Biochemist: The target is a RelE/ParE family toxin from a type II toxin-antitoxin system of Bacillota, and the binder is a nanobody, with both chains numbered sequentially.

Target: MCYEVIPTDKFISDLKFYINKRKYKHIDDDVDIVVEQLEKGVLVGDTINDIKLPNGEDAFKARAKNTDTRVGQSNGYRIIYYVIQNEKTIFLLTVYYKKDDNRIPSKNEIIEIINEFYS

Starting nanobody: QVQLQESGGGLVQAGGSLRLSCTTSGFLFRNLYMSWFRQAPGEEREFVGEIFLLDDSTRYADSVKGRFTISRDNAKNTFYLQMNSLKTEDTAVYYCARSRKSASDQPPEDIGPWGQGTQVTVSS

Predicted structure:
Amino acid sequence: MCYEVIPTDKFISDLKFYINKRKYKHIDDDVDIVVEQLEKGVLVGDTINDIKLPNGEDAFKARAKNTDTRVGQSNGYRIIYYVIQNEKTIFLLTVYYKKDDNRIPSKNEIIEIINEFYS
Amino acid sequence: QVQLQESGGGLVQAGGSLRLSCTTSGFLFRNLYMSWFRQAPGEEREFVGEIFLLDDSTRYADSVKGRFTISRDNAKNTFYLQMNSLKTEDTAVYYCARSRKSASDQPPEDIGPWGQGTQVTVSS
């Protein structure tokens, strides 16, 4: 089974930020470990409760190590993604580093990202 | 599975122009480089140019610099190769490909997935 894994403009902007401003040049490799699982249809991570989406679709939070800061999944990146099961499609919505407190989105901010994607 | 489809090839006179298209099934995270290669009969595939999706930077082979331009249309999941001032030496099958790393830093064996190719023939 194969899913298409598509980054949003916001996700690309997050990658550019970490590469250019934080110098985390391995973020693409670290994220790819998760994306490989997602392409196989293994929906890693936890559902984000309290977010009600159109059509009953699910949003997830996955964990990835940060090679550049030498931390494992528990203290590494978080990847917010959205699954459209009927289309076998996954959208990567945003990524943030857990230790970068100023960039951790609230639940409302995640909802806003999803709503902007749908508009 | 990523699928790539080239189009826009054909016969054109030297000095002319042609625009190739590469349509993909989507923008995929694991394939952040999009590149063009070409292969003349009896030759190995030759790097033509690439675009990196994170910053839209482009690189070109010396043989095509100033004549070829890569661009994209995010709304249509399509990449373009604009070929101007065409020479008979540009005659080849043109392929688009995806990769995680820069195509210019890798042997062609490590590039892919690949499209099926489109023929460009430049007559004198």

What does the site look like?

Structural biologist: Its helical parts carry hydrophobic residues such as Ile12, Ile19 and Val35 and acidic ones such as Asp28, Asp32 and Glu39. Strands contribute Glu4 through Pro7, and Leu92. Every structure and effect here comes from a computed model of the interface, not from measurement.

Biochemist: All mutations are in the nanobody. What happens with phenylalanine in place of Arg30, in CDR1?

Structural biologist: Computed binding goes down. A positive charge gives way to an aromatic ring, but neither design is placed reliably on the target, so contacts cannot say why.

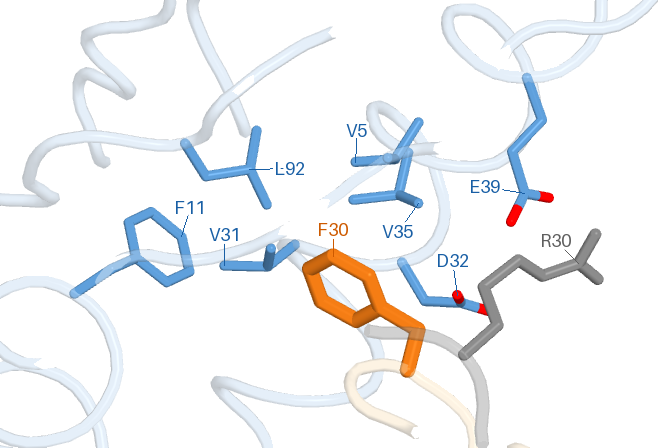
Phenylalanine in place of Arg30 near target Asp32, Val35 and Glu39, with the old side chain gray, the new one orange and target residues blue. Throughout, dashed lines are the polar contacts of just the one model drawn; the discussion ignores those that don't recur across predictions.

Biochemist: And histidine in place of both Phe29 and Arg30?

Structural biologist: The calculation disfavors the pair. The binding position remains uncertain, and the two effects cannot be separated.

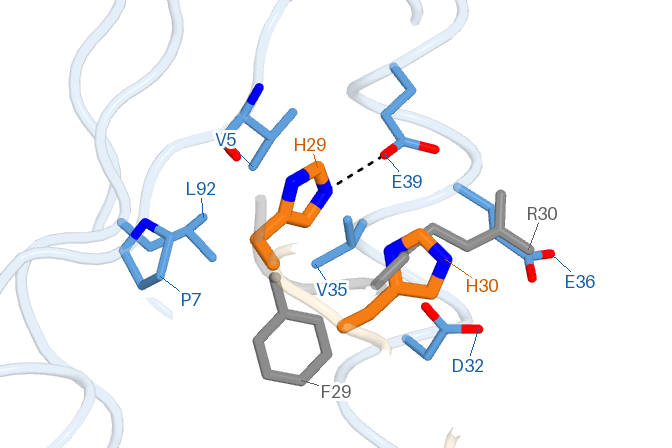
Histidine in place of Phe29 and Arg30, with target Val5, Asp32, Val35 and Glu39.

Biochemist: In CDR2, what about glycine in place of Asp55?

Structural biologist: That is disfavored too. Glycine removes a charge and allows more backbone freedom, but no dependable complex emerges.

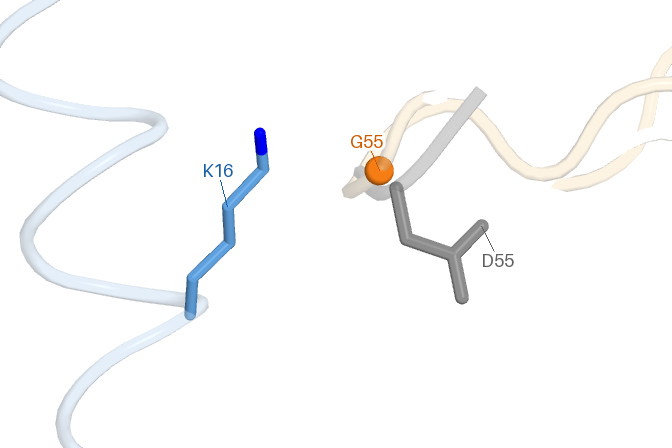
Glycine in place of Asp55, with target Lys16.

Biochemist: Aspartate in place of Leu28?

Structural biologist: Computed binding falls, again without a trustworthy structure to explain it. The starting nanobody remains the current lead.

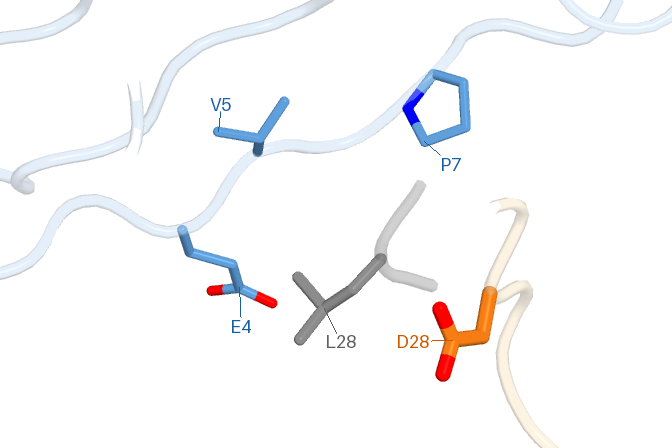
Aspartate in place of Leu28, with target Glu4, Val5 and Pro7.

Biochemist: What about threonine in place of Asp55?

Structural biologist: Computed binding goes up sharply, and this mutant becomes the current lead. The nanobody now takes a definite position, although Thr55 only grazes target Ile19, too little to explain the gain. Since glycine also removed the charge, threonine's branched shape may matter to the loop.

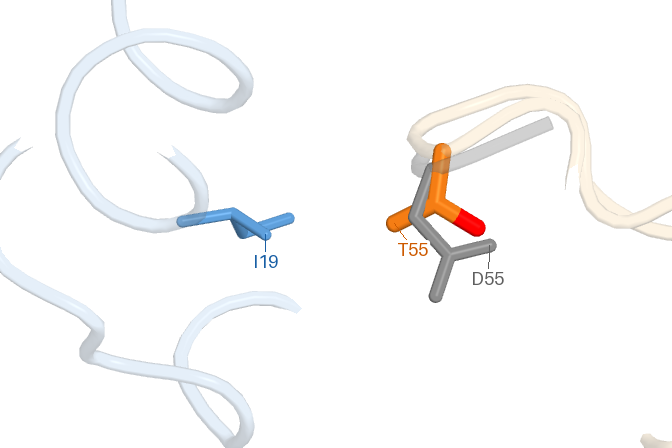
Threonine in place of Asp55 near target Ile19, with the old binder laid onto the new pose.

Biochemist: On that background, histidine in place of Leu28?

Structural biologist: It is strongly disfavored. Leucine rested against target Glu4, and with the more polar ring there, the model no longer settles on a complex.

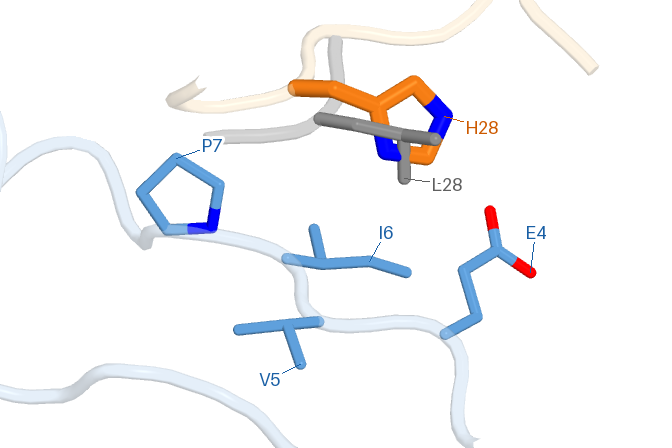
Histidine in place of Leu28, with target Glu4 through Pro7.

Biochemist: Lysine in place of Phe52, in CDR2?

Structural biologist: Computed binding drops steeply. Phe52 lay against target Asp28, and although lysine could in principle pair with that acid, the placement becomes unreliable. The ring's broad surface may count for more than an opposite charge.

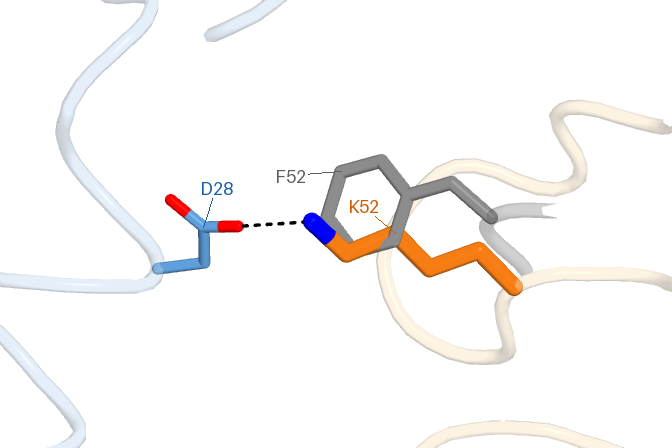
Lysine in place of Phe52, with target Asp28.

Biochemist: How about aspartate in place of Phe29, with asparagine in place of Phe52?

Structural biologist: The calculation heavily disfavors this mutant and cannot position it with confidence. Phe29 made a backbone hydrogen bond with target Val5 and nestled among target residues including Phe11, Val31, Val35 and Leu92. A charge probably suits that greasy patch poorly, but the Phe52 ring is lost as well.

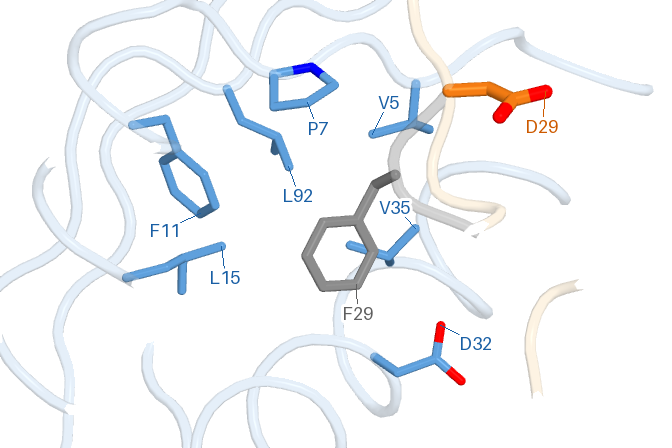
Aspartate in place of Phe29 near target Val5, Phe11, Val35 and Leu92, with the mutant laid onto the earlier pose.

Biochemist: Leucine in place of Phe27, with valine in place of Phe52?

Structural biologist: Computed binding goes far down. Phe27 covered target Pro7 and Ile12 while Phe52 met target Asp28, and the mutant has no clear binding position. Hydrophobicity alone seems insufficient at one or both sites.

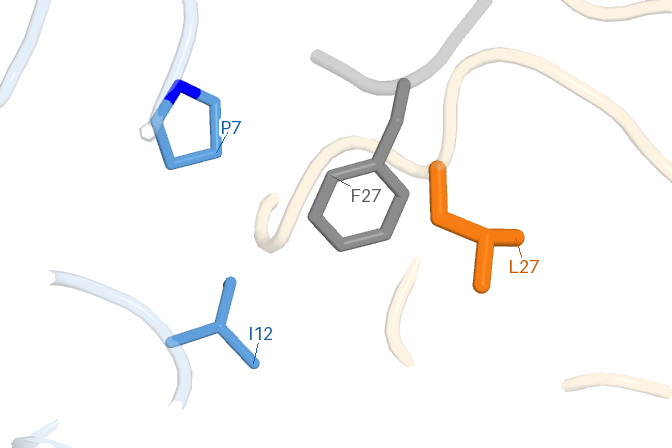
Leucine in place of Phe27, with target Pro7 and Ile12.

Biochemist: Threonine in place of Leu28, with isoleucine in place of Leu53?

Structural biologist: The pair is strongly favored, and both join Thr55 in the current lead. Their own contacts explain little: Thr28 only skims target Glu4 through Pro7, and Ile53, like the leucine before it, brushes target Lys16. Elsewhere, Phe52 and Thr55 now press on target Ile19, and the Leu54 backbone hydrogen-bonds to target Asn20, while Phe29 and Arg30 lose some packing. The beta-branched residues may reseat the loops, but neither can be credited alone.

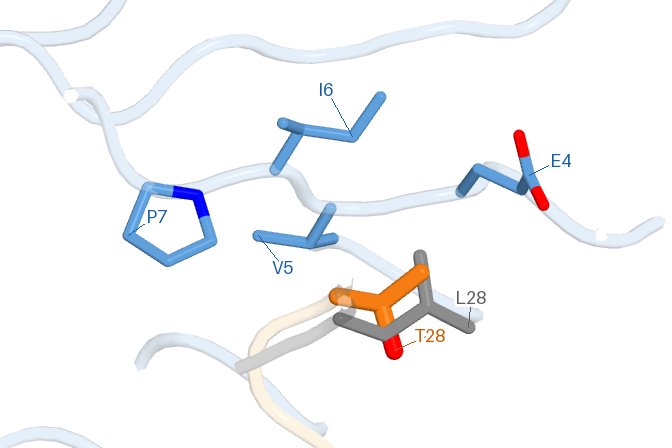
Threonine in place of Leu28, with target Glu4 through Pro7.

Biochemist: What follows from arginine in place of Phe29 and isoleucine in place of Arg30?

Structural biologist: A large fall in computed binding. The nanobody shifts, so that Ile30 takes over the backbone bond to target Val5 and meets target Pro7, Phe11 and Val35, while Arg29 pairs with target Glu4. These contacts apparently cannot replace the Phe29 ring and the salt bridges from Arg30 to target Asp32 and Glu39.

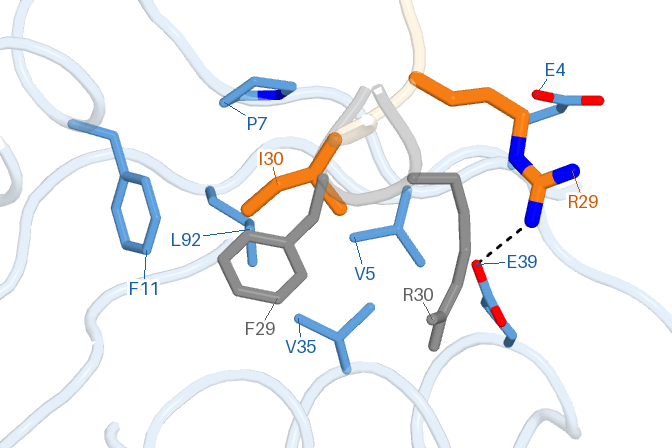
Arginine in place of Phe29 and isoleucine in place of Arg30 near target Glu4, Val5, Phe11 and Val35, with the old binder laid onto the new pose.

Biochemist: Tryptophan in place of Leu54, with histidine in place of Arg100 in CDR3?

Structural biologist: That is disfavored by a wide margin, and the complex becomes uncertain. Leu54 sat against target Ile12 and Leu15, and Arg100 formed salt bridges with target Asp28, Asp29 and Asp32. Tryptophan may be too bulky, or the shorter, mostly neutral histidine may serve those acids poorly.

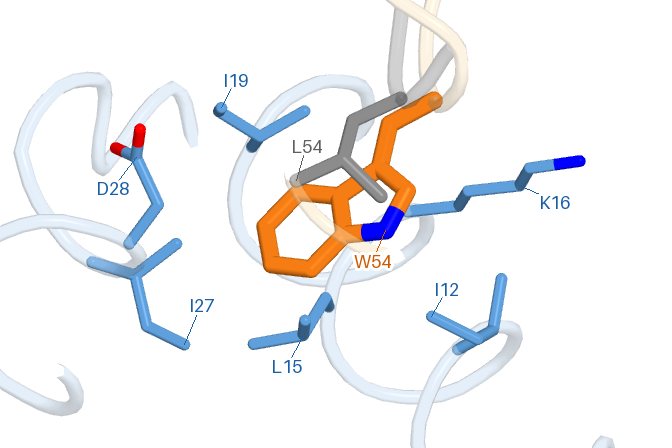
Tryptophan in place of Leu54 near target Ile12, Leu15 and Ile19, with the mutant laid onto the earlier pose.

Biochemist: Isoleucine in place of Thr28, with lysine in place of Arg100?

Structural biologist: Computed binding declines sharply. Ile28 touches the target strand as lightly as threonine did, but Lys100 bridges only to target Asp32, and CDR2 loses its packing on target Ile19. Arginine's broad guanidinium group probably spans the acids better, though the isoleucine could contribute to the loss.

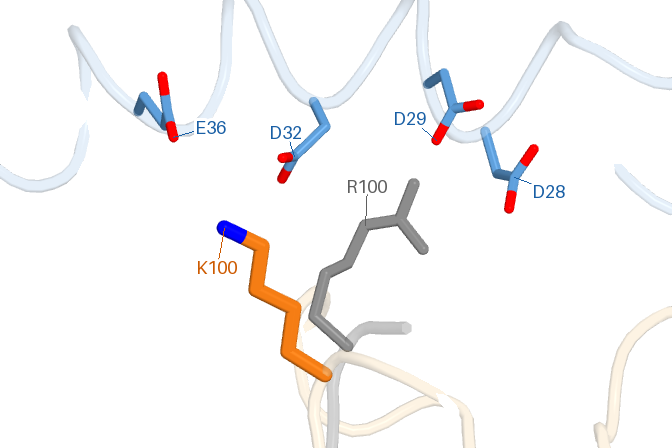
Lysine in place of Arg100, with target Asp28, Asp29 and Asp32.

Biochemist: And threonine in place of Arg100, by itself?

Structural biologist: The calculation strongly disfavors it. Thr100 makes no lasting target contact, and the contacts of Phe27 with target Ile12 and Phe52 with target Ile19 also go. This single mutation suggests that the arginine's hold on the acids steadies the wider interface.

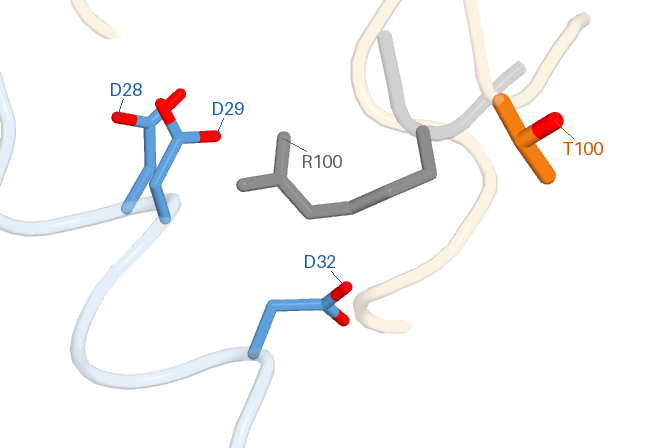
Threonine in place of Arg100, with target Asp28, Asp29 and Asp32.

Biochemist: Tyrosine in place of Phe29?

Structural biologist: Computed binding is essentially unchanged, so the current lead keeps phenylalanine. Tyrosine preserves the bond to target Val5 and the hydrophobic packing. It also reaches target Pro7 and hydrogen-bonds to the backbone of target Asp28, a gain perhaps offset by taking its hydroxyl out of water.

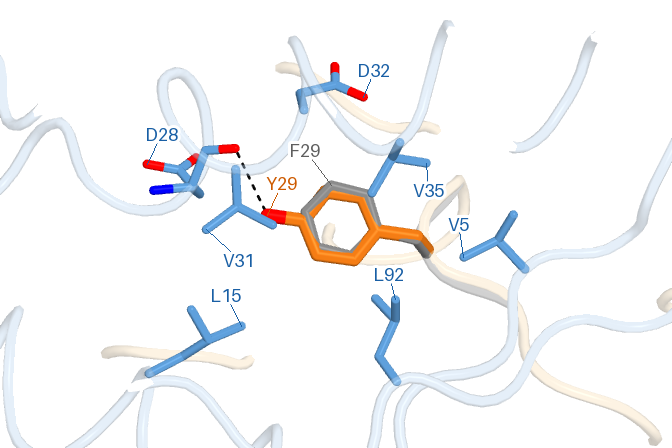
Tyrosine in place of Phe29, with target Val5, Asp28, Val31, Val35 and Leu92.

Biochemist: Serine in place of Arg30?

Structural biologist: That sends computed binding far down. The salt bridges to target Asp32 and Glu39 vanish, as short, neutral Ser30 scarcely reaches the glutamate, and Phe27 loses its packing. Arg100 picks up target Glu39, apparently without compensating.

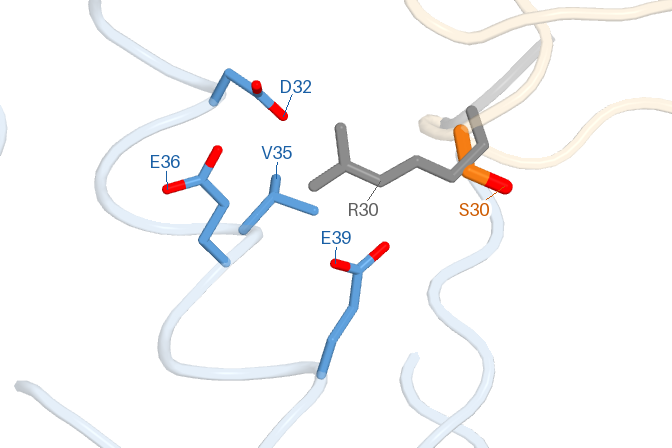
Serine in place of Arg30, with target Asp32, Glu36 and Glu39.

Biochemist: Lysine in place of Thr28, with glycine in place of Arg100?

Structural biologist: The combination is heavily disfavored. Lys28 gains a salt bridge with target Glu4, but Gly100 leaves the aspartates behind, and CDR2 loses contacts with target Ile19 and Asn20. Judging from the Thr100 mutant, losing arginine could be explanation enough.

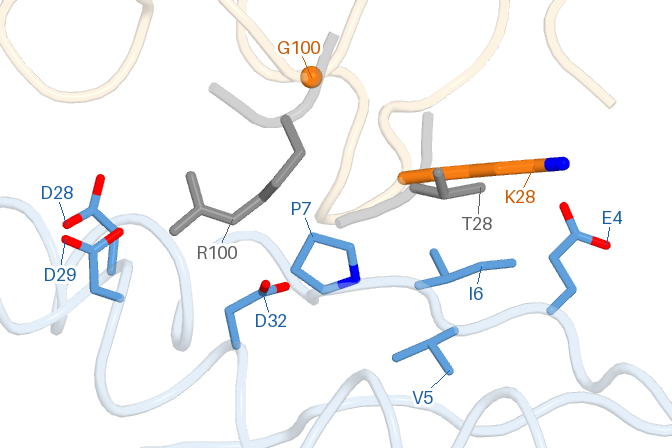
Glycine in place of Arg100 and lysine in place of Thr28, with target Glu4, Asp28, Asp29 and Asp32.

Biochemist: Tyrosine in place of both Phe27 and Leu54?

Structural biologist: Computed binding goes down greatly, and no reliable arrangement remains. Both original side chains leaned on the hydrophobic surface around target Ile12, which may not accept an added hydroxyl or greater bulk.

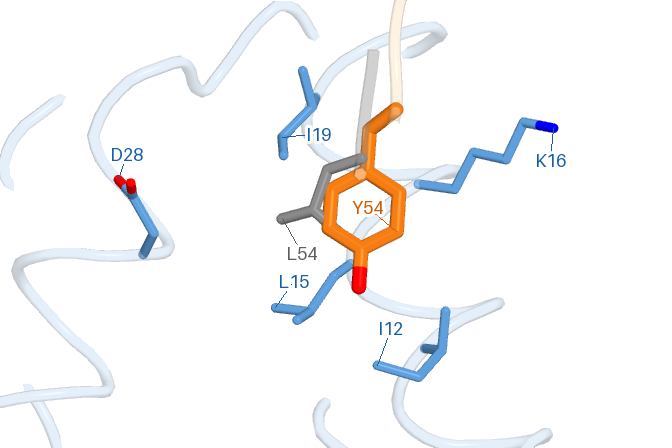
Tyrosine in place of Leu54, with target Ile12, Leu15 and Ile19.

Biochemist: Which design comes out best overall?

Structural biologist: The one with threonine in place of Leu28, isoleucine in place of Leu53 and threonine in place of Asp55. Its predicted binding is far above the start's, and its interface is confidently modelled.

Its sequence: QVQLQESGGGLVQAGGSLRLSCTTSGFTFRNLYMSWFRQAPGEEREFVGEIFILTDSTRYADSVKGRFTISRDNAKNTFYLQMNSLKTEDTAVYYCARSRKSASDQPPEDIGPWGQGTQVTVSS

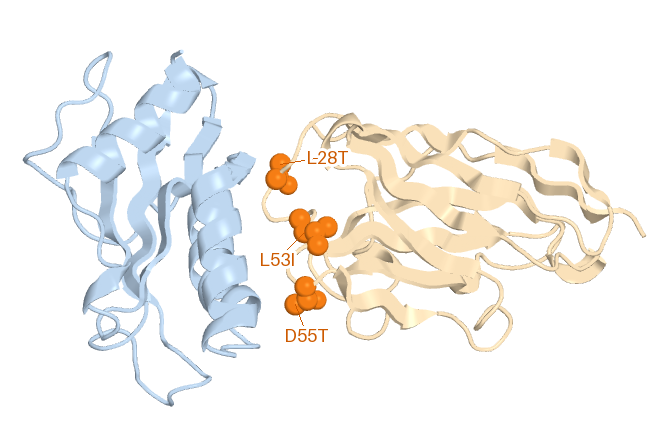
The whole final complex, with the target pale blue, the binder pale orange and side chains that differ from the start as orange spheres.

Biochemist: So what does this target want from a binder?

Structural biologist: The predictions favor arginines facing its acids: binder Arg100 at target Asp28, Asp29 and Asp32, and binder Arg30 at target Asp32 and Glu39. They also favor an aromatic ring at binder position 29, phenylalanine or tyrosine, lying on target Val31, Val35 and Leu92 while its backbone pairs with target Val5.

Around these, binder Phe27, Phe52 and Leu54 cover target Pro7, Ile12, Leu15 and Ile19. Threonine is preferred at binder position 55, and Thr28 and Ile53 are supported only as a pair.

The calculations argue against short neutral residues replacing either arginine, lysine at binder position 52, and aspartate or histidine at 28. Charged residues at 29 and large aromatics at 54 also look unfavorable, though those appear only alongside other mutations.